# Substitutions in an antibody Fv against a bacterial monooxygenase

The target, an antibiotic biosynthesis monooxygenase from Alphaproteobacteria: MITELTRLPVGKENGTAFEKSWIEAEKILVLQPGYVSHKIGRVVEDDQGYILEIVWASMEAHVTDFVGSPDFTAFIEHIAQYLNGDADVVHYATFSSSNNS

The starting Fv: VH: EVQLQESGPSLVKPSQTLSLTCSVTGDSVTSGFWSWIRKFPGNKLEYMGYINFLGFTYYHPSLKSRISITRDTSKNQYYLQLNSVTTEDTATYYCASQLKFVWGAGTTVTVSS VL: DIVLTQSPATLSVTPGDSVSLSCRASQSVTNLLHWYQQKSHESPRLLIKYASQSVSGIPSRFSGSGSGTDFTLSINSVETEDFGMYFCQQSASALYTFGGGTKLEIK

A model of the two together, with the target as the first chain:
């Protein structure tokens, strides 16, 4: 499994509208083959946007199967208008994690 | 500022391949979505398809296997090929930056014997 | 395909009139509907994006409203330069579609 970490540069003035439109984009995302889970949050340090984390079954599930599909086009159409710059994307494989339980 | 310019022949014979070039300045063809759109006589607009930032394509179902959209990242250009043209392919062809709402000036192509 | 139906097909008006152009989608497109003007021998010019957002360089007499399936382009006090074709376009699916257009002409 691979985790996508994406910074979405949504300007302060766009946050409410972005969060509303994200609900429509999310409906597309959660149905993708190879989608496992996600979370999205507001950056707390300043008004620099959002952090989106998506767990994919494989690198191919994200960069070939999703990004190469018309579903990705429909997904991006819901969010692109709110971005004030380029998204930054990295992927990582978890090597250590822990839970408090 | 993003600018797009179409180039190619204005006259193509039936059964030949229509080949058009879109030259892009002010942005990279490796960023965003780059499309071809045509306008028929009578003012009907048809979206033909796109090539995205990773080189994946999407095509209008009616154009099936006779359309191809490709790119050359070193020249910052992308291309339309339309095989086996008929007089019904006579149109003004536009390239466009899909997410930025920027269109080229258009090039009129006549398919005639 | 998401079908966009524009009405009326033709509007004949006098400069100074205010008009509304309709676009109806066969299914919801949320706010992912855009309006273009096209004059003879020119490329389409974006007037309104995302149903109601203004576009830099477009006169304020142009405005848009609606969401879901029913959309309106309004032109307050039409000027002689406004005559031409108007198209709506949806971007809710990978297959973009356009309305059949409304011709705005001088009476």
């Amino acid at each position: 499994m691979i985790t996508e970490l994406t910074r979405l540069p949504v300007g302060k003035e766009n946050g409410t509208a972005f969060e509303k439109s994200w609900i429509e984009a999310e409906k597309i995302l959660v149905l993708q083959p190879g989608y496992v889970s996600h979370k999205i949050g507001r950056v707390v340090e300043d008004d620099q946007g959002y952090i989106l984390e998506i767990v994919w079954a494989s690198m191919e599930a994200h960069v070939t199967d999703f990004v190469g599909s018309p579903d990705f086009t429909a997904f991006i159409e819901h969010i692109a208008q709110y971005l004030n710059g380029d998204a930054d994307v990295v992927h990582y494989a978890t090597f250590s994690s822990s839970n408090n339980s | 500022e993003v600018q797009l310019q179409e180039s190619g022949p204005s006259l193509v014979k039936p059964s030949q391949t229509l080949s058009l070039t879109c030259s892009v300045t002010g942005d990279s063809v490796t960023s965003g979505f780059w499309s071809w759109i045509r306008k028929f006589p009578g003012n009907k607009l048809e979206y033909m398809g796109y090539i995205n930032f990773l080189g994946f394509t999407y095509y209008h179902p009616s154009l099936k296997s006779r359309i191809s959209i490709t790119r050359d990242t070193s020249k910052n250009q992308y291309y339309l090929q339309l095989n086996s043209v008929t007089t019904e392919d006579t149109a003004t062809y536009y390239c466009a930056s899909q997410l930025k709402f920027v269109w080229g000036a258009g090039t009129t192509v006549t398919v005639s014997s | 395909d998401i079908v966009l139906t524009q009405s009326p097909a033709t509007l004949s008006v006098t400069p100074g009139d205010s008009v509304s152009l309709s676009c109806r989608a066969s299914q919801s497109v949320t706010n992912l509907l855009h309006w273009y003007q096209q004059k003879s021998h020119e490329s389409p010019r974006l007037l309104i994006k995302y149903a109601s957002q203004s576009v830099s360089g477009i006169p304020s007499r142009f405005s848009g409203s609606g969401s879901g399936t029913d959309f309106t382009l309004s032109i307050n006090s039409v000027e002689t330069e406004d005559f031409g074709m108007y198209f709506c376009q949806q971007s809710a699916s990978a297959l973009y579609t356009f309305g059949g257009g409304t011709k705005l002409e001088i009476k």

The site is mostly helical, running from target Val63 to Tyr82, with Glu24 alongside. VH faces mainly its earlier part and VL mainly its later part. Antibody residues are labelled VH or VL and numbered sequentially along each chain.

All structures and effects on binding here are a model's estimates, not measurements. Each variant is compared with the parent, the best design so far.

## VH Phe33Asn and VH Leu99Phe

Is this variant predicted to bind more strongly? No, far more weakly. VH Phe33 in CDR-H1 lies against target Phe72, Thr73 and Ile76, while VH Leu99 in CDR-H3 grazes Ile76 and Glu77. The variant has no reliable pose, so its contacts are unknown. Small, polar asparagine probably covers that largely hydrophobic patch poorly, though either substitution could be responsible.

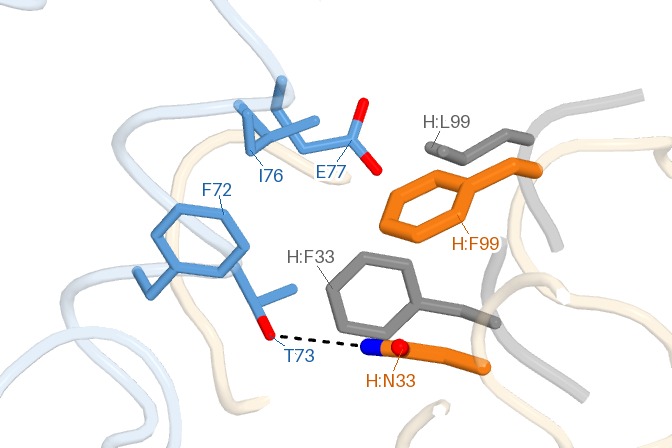
VH Phe33Asn and Leu99Phe beside target Phe72, Thr73, Ile76 and Glu77, with old side chains gray, new ones orange and target residues blue. These views use one predicted model apiece and draw its polar contacts as dashes; a bond that most other predictions lack is treated as absent in the text.

## VH Phe56Gln and VL Leu32Met

Is this pair a help, a hindrance or neither? A major hindrance to predicted binding. VH Phe56 in CDR-H2 covers target Thr64 and Gly68, and VL Leu32 in CDR-L1 meets Glu77 and His78. Glycine leaves room for a ring to approach the helix, and two more flexible side chains may fit less snugly.

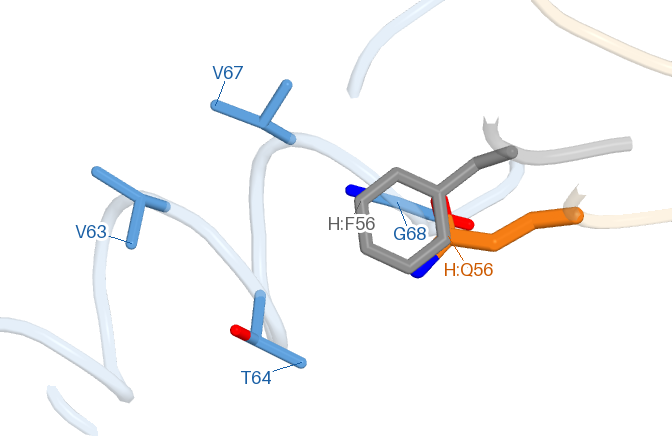
VH Phe56Gln with target Val63, Thr64, Val67 and Gly68.

## VH Tyr50Trp and VL Tyr50Glu

Do these substitutions reduce affinity? Yes, computed affinity falls sharply. VH Tyr50 in CDR-H2 touches and hydrogen-bonds to target Thr73, while VL Tyr50 in CDR-L2 rests against Gln81. Tryptophan is bulkier and lacks the hydroxyl, and glutamate replaces a ring with a charge. Either could explain why no convincing complex emerges.

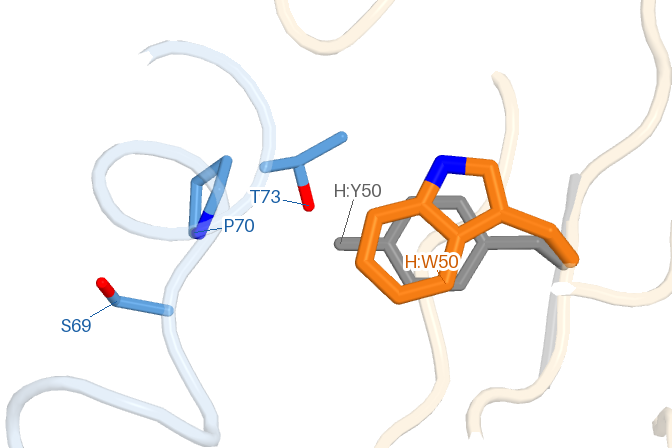
VH Tyr50Trp, overlaid on the parent's pose, with target Ser69, Pro70 and Thr73.

## VL Asn31Tyr and VL Tyr50Ser

Would this pair mature affinity? No, it badly erodes predicted affinity. VL Asn31 in CDR-L1 only brushes target Gln81 and Tyr82. A ring there might crowd the edge of the site, while serine at VL 50 is probably too short to cover Gln81.

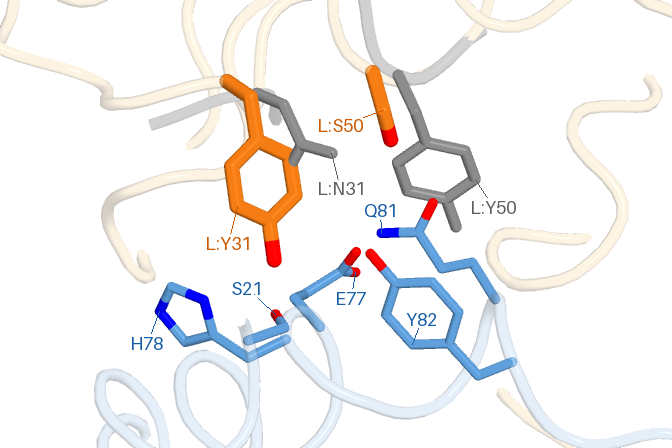
VL Asn31Tyr and Tyr50Ser, overlaid on the parent's pose, with target Ser21, Glu77, His78, Gln81 and Tyr82.

## VH Gln98Met and VL Thr30Phe

Is this variant going to bind worse? No, it is predicted to bind better, and it becomes the parent. VL Thr30 in CDR-L1 touches target Glu24, and phenylalanine keeps that contact while also reaching His78. VH Gln98 in CDR-H3 skims Thr73 and Glu77, whereas methionine makes no consistent target contact. VL Tyr96 also gains contact with Thr73. A ring against histidine is a plausible source of the gain, but neither substitution is tested alone.

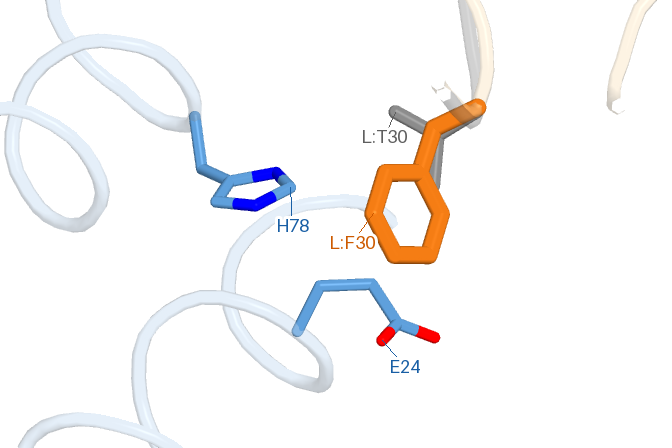
VL Thr30Phe with target Glu24 and His78.

## VL Phe30Tyr and VL Ser91Leu

Which binds more strongly, this variant or the parent? The parent, by a wide computed margin. Tyrosine adds a hydroxyl to the ring lying on target Glu24 and His78. VL Ser91 in CDR-L3 touches and hydrogen-bonds to Glu77, and leucine may be too bulky beside that carboxylate.

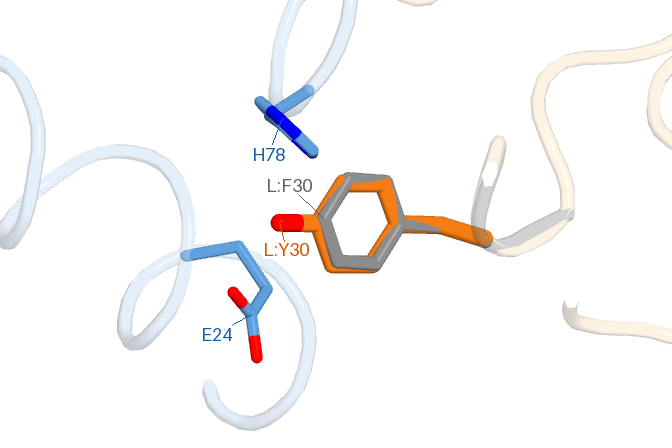
VL Phe30Tyr, overlaid on the parent's pose, with target Glu24 and His78.

## VL Phe30Tyr and VL Tyr50Val

Is this variant expected to bind more strongly? No, much more weakly. Short, branched valine probably cannot replace the VL 50 ring against target Gln81. VL Phe30Tyr has now appeared in two variants without a dependable pose, but its partner could account for each.

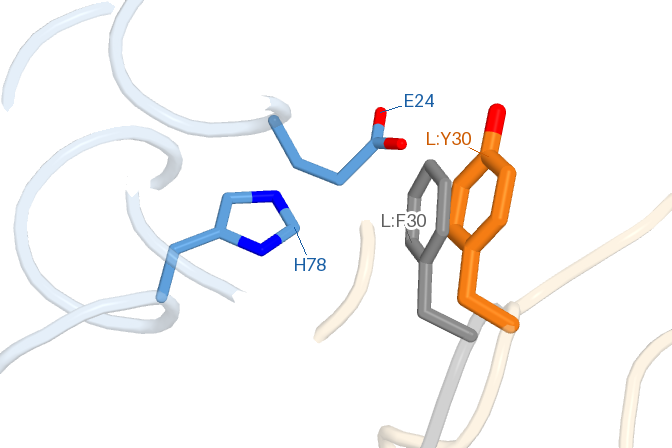
The VL Phe30Tyr side chains beside target Glu24 and His78, overlaid on the parent's pose.

## VH Tyr50Phe and VL Ser91His

What is the verdict on this pair? The model makes it a serious hindrance. Phenylalanine keeps the VH 50 ring but removes the hydroxyl available to target Thr73. Histidine at VL 91 could in principle bond to Glu77 but, like leucine, may need too much room.

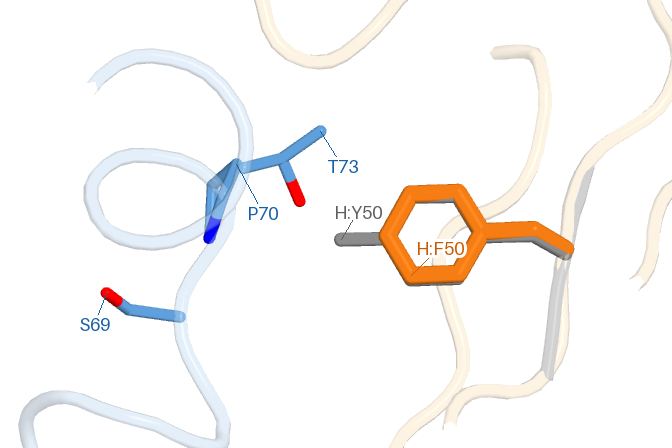
VH Tyr50Phe, overlaid on the parent's pose, with target Ser69, Pro70 and Thr73.

## VH Asn52Tyr and VL Asn31Asp

Does affinity drop with these substitutions? Yes, the predicted drop is steep. VH Asn52 in CDR-H2 hydrogen-bonds to the backbone of target Val67, a geometry that the much longer tyrosine is unlikely to reproduce. Aspartate at VL 31 also adds negative charge in the vicinity of an acidic target surface.

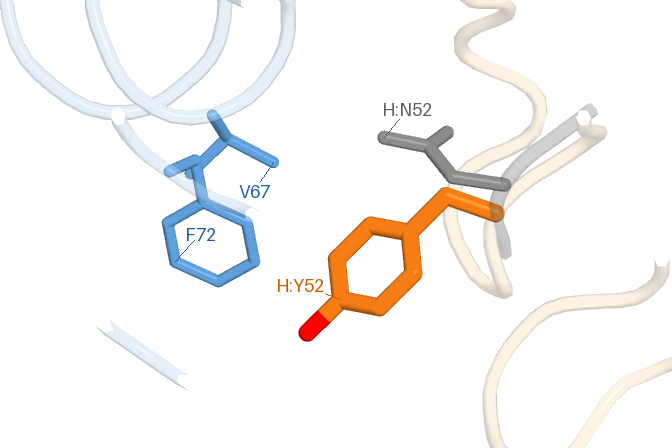
VH Asn52Tyr with target Val67 and Phe72.

## VH Phe56Gly and VH Leu99Ile

Is this an affinity-maturing pair? No, modelled affinity suffers greatly. Glycine removes the whole side chain covering target Thr64 and Gly68. VH Leu99 rests on Glu77 in this parent, and isoleucine moves its branch nearer the backbone. The lost ring is the more obvious suspect, without being isolated.

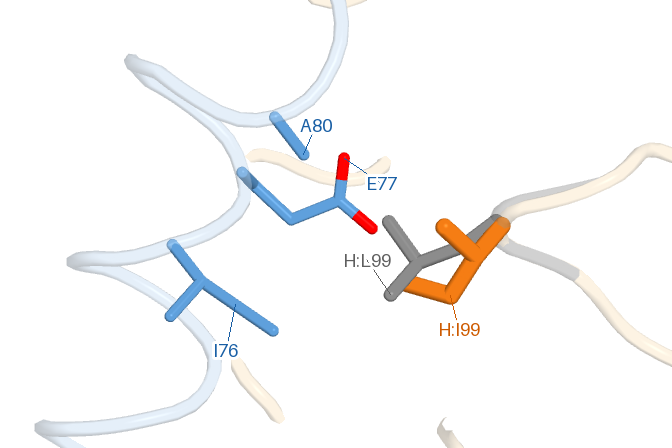
VH Leu99Ile, overlaid on the parent's pose, with target Ile76, Glu77 and Ala80.

## VH Phe33Gln and VH Leu99Tyr

Will this variant bind worse? Yes, far worse in the prediction. Once again a polar amide replaces the ring on target Phe72 and Thr73, while a ring replaces the leucine by Glu77. Lost hydrophobic cover, crowding or both could explain it.

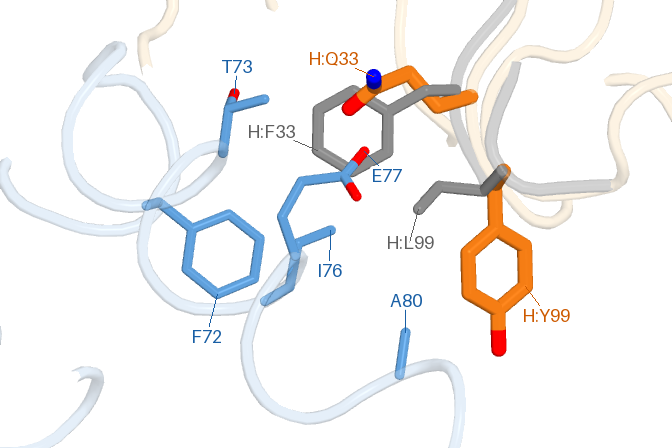
VH Leu99Tyr and Phe33Gln, overlaid on the parent's pose, with target Phe72, Thr73, Ile76, Glu77 and Ala80.

## VH Phe53Leu and VL Ser91Ala

How does this variant rank against the parent? It is predicted to be stronger and becomes the new parent. VH Phe53 in CDR-H2 lies against target Val67 and Phe72, which leucine only grazes. VL Ala91 still touches Glu77 but lacks serine's hydrogen bond, and VL Tyr96 loses its Thr73 contact. These losses do not explain the gain. They do suggest that small size matters more than a hydroxyl at VL 91.

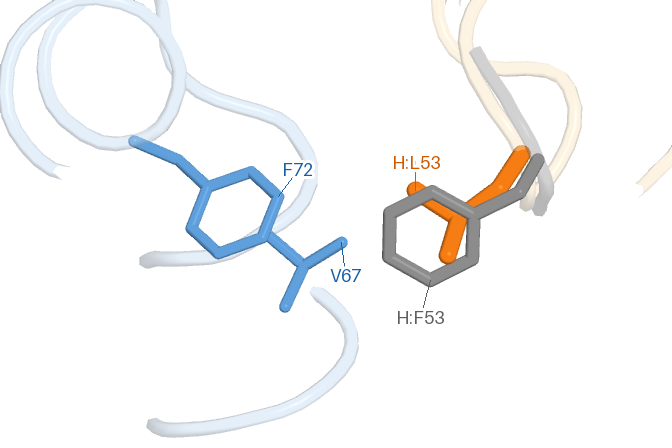
VH Phe53Leu with target Val67 and Phe72.

## VL Phe30Ser and VL Leu32Phe

Is stronger binding predicted here? No, much weaker binding. Serine gives up the ring on target Glu24 and His78, while phenylalanine at VL 32 may not fit leucine's place against Glu77 and His78. With no trustworthy pose, the two effects cannot be separated.

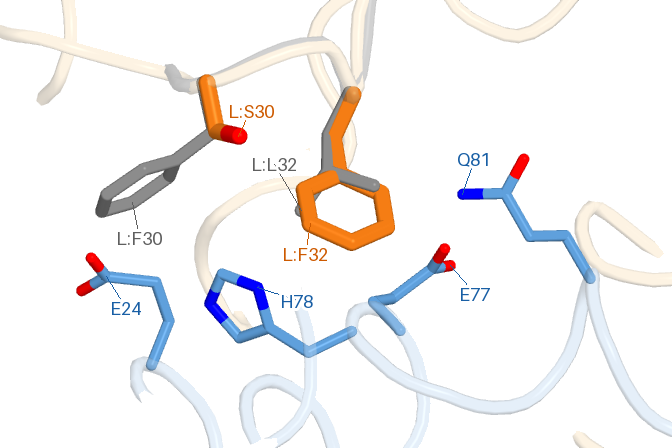
VL Leu32Phe and Phe30Ser, overlaid on the parent's pose, with target Glu24, Glu77, His78 and Gln81.

## VH Tyr50Phe and VH Leu99Ile

Do these substitutions help, hinder or do neither? They severely hinder computed binding. Both look conservative, yet one removes the hydroxyl by target Thr73, and the other reshapes a side chain now nestled against both Ile76 and Glu77. Hydrogen bonding, exact shape or both may matter here.

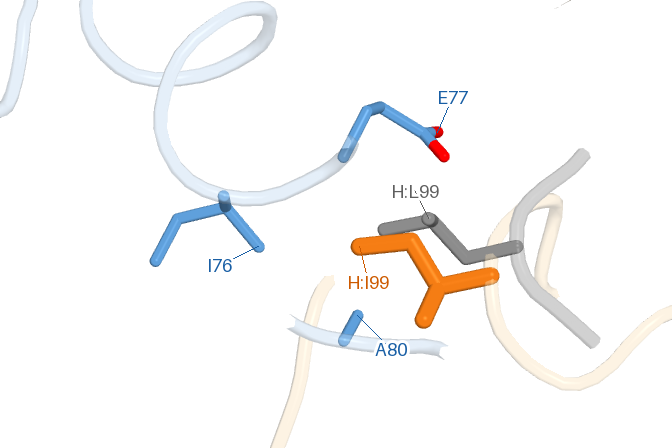
VH Leu99Ile with target Ile76, Glu77 and Ala80.

## VL Phe30Glu and VL Tyr50Asp

Does this pair lower affinity? Yes, expected affinity falls a long way. The rings on target Glu24, His78 and Gln81 give way to two carboxylates. Besides losing contact surface, they may be repelled by Glu24 and Glu77.

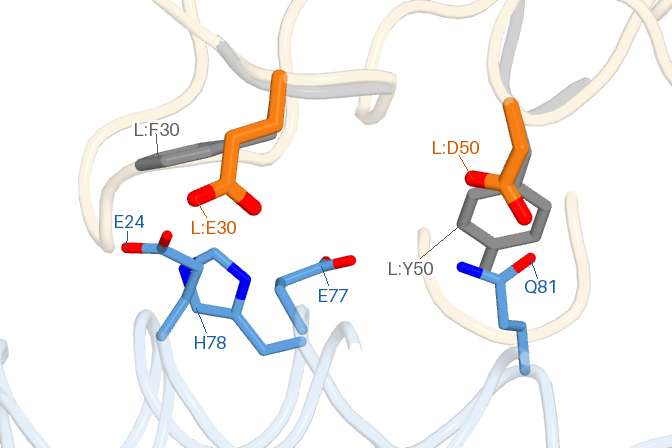
VL Phe30Glu and Tyr50Asp, overlaid on the parent's pose, with target Glu24, Glu77, His78 and Gln81.

## VH Leu99His and VL Ala94Val

Would these substitutions count as affinity maturation? No, predicted affinity is heavily eroded. Histidine brings a polar ring to leucine's place beside target Ile76 and Glu77. VL Ala94 in CDR-L3 sits against Pro70 and Thr73, where valine's extra bulk may not fit.

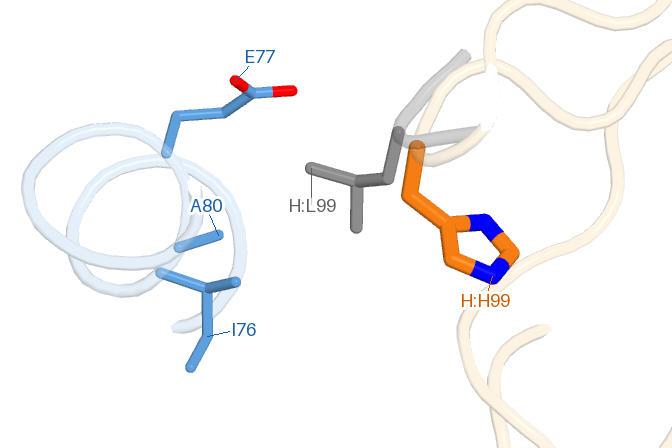
VH Leu99His, overlaid on the parent's pose, with target Ile76, Glu77 and Ala80.

## The resulting design

The best design carries VH Phe53Leu, VH Gln98Met, VL Thr30Phe and VL Ser91Ala. It is predicted to bind far better than the starting Fv, with a confidently modelled interface.

Its sequence: VH: EVQLQESGPSLVKPSQTLSLTCSVTGDSVTSGFWSWIRKFPGNKLEYMGYINLLGFTYYHPSLKSRISITRDTSKNQYYLQLNSVTTEDTATYYCASMLKFVWGAGTTVTVSS VL: DIVLTQSPATLSVTPGDSVSLSCRASQSVFNLLHWYQQKSHESPRLLIKYASQSVSGIPSRFSGSGSGTDFTLSINSVETEDFGMYFCQQAASALYTFGGGTKLEIK

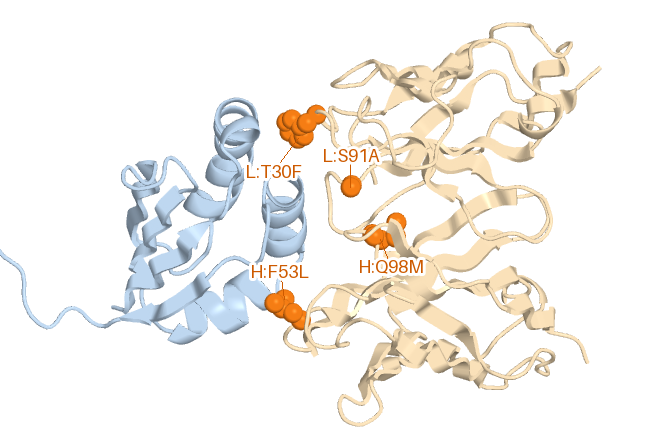
The final complex, with the target pale blue, the Fv pale orange and side chains that differ from the start as orange spheres.

## What this target wants

The predictions favor aromatic cover along the site: VH Phe33 on target Phe72 and Thr73, VH Phe56 on Thr64 and Gly68, VL Phe30 on Glu24 and His78, and VL Tyr50 on Gln81. They retain hydrogen bonds from VH Tyr50 to Thr73 and from VH Asn52 to the Val67 backbone. Around Glu77 they favor leucine at VH 99 and VL 32, and small side chains suit VL 91 and VL 94.

Other contacts persist without being varied: VH Leu54 on Val67, VH Tyr58 on Pro70, and hydrogen bonds from VL Gln53 to Gln81 and VL Tyr96 to Glu77.

The predictions argue against making those four covering rings small or polar, adding bulk at VL 91 or VL 94, and placing acids near the target's glutamates. Because every substitution comes with a partner, each preference remains an inference.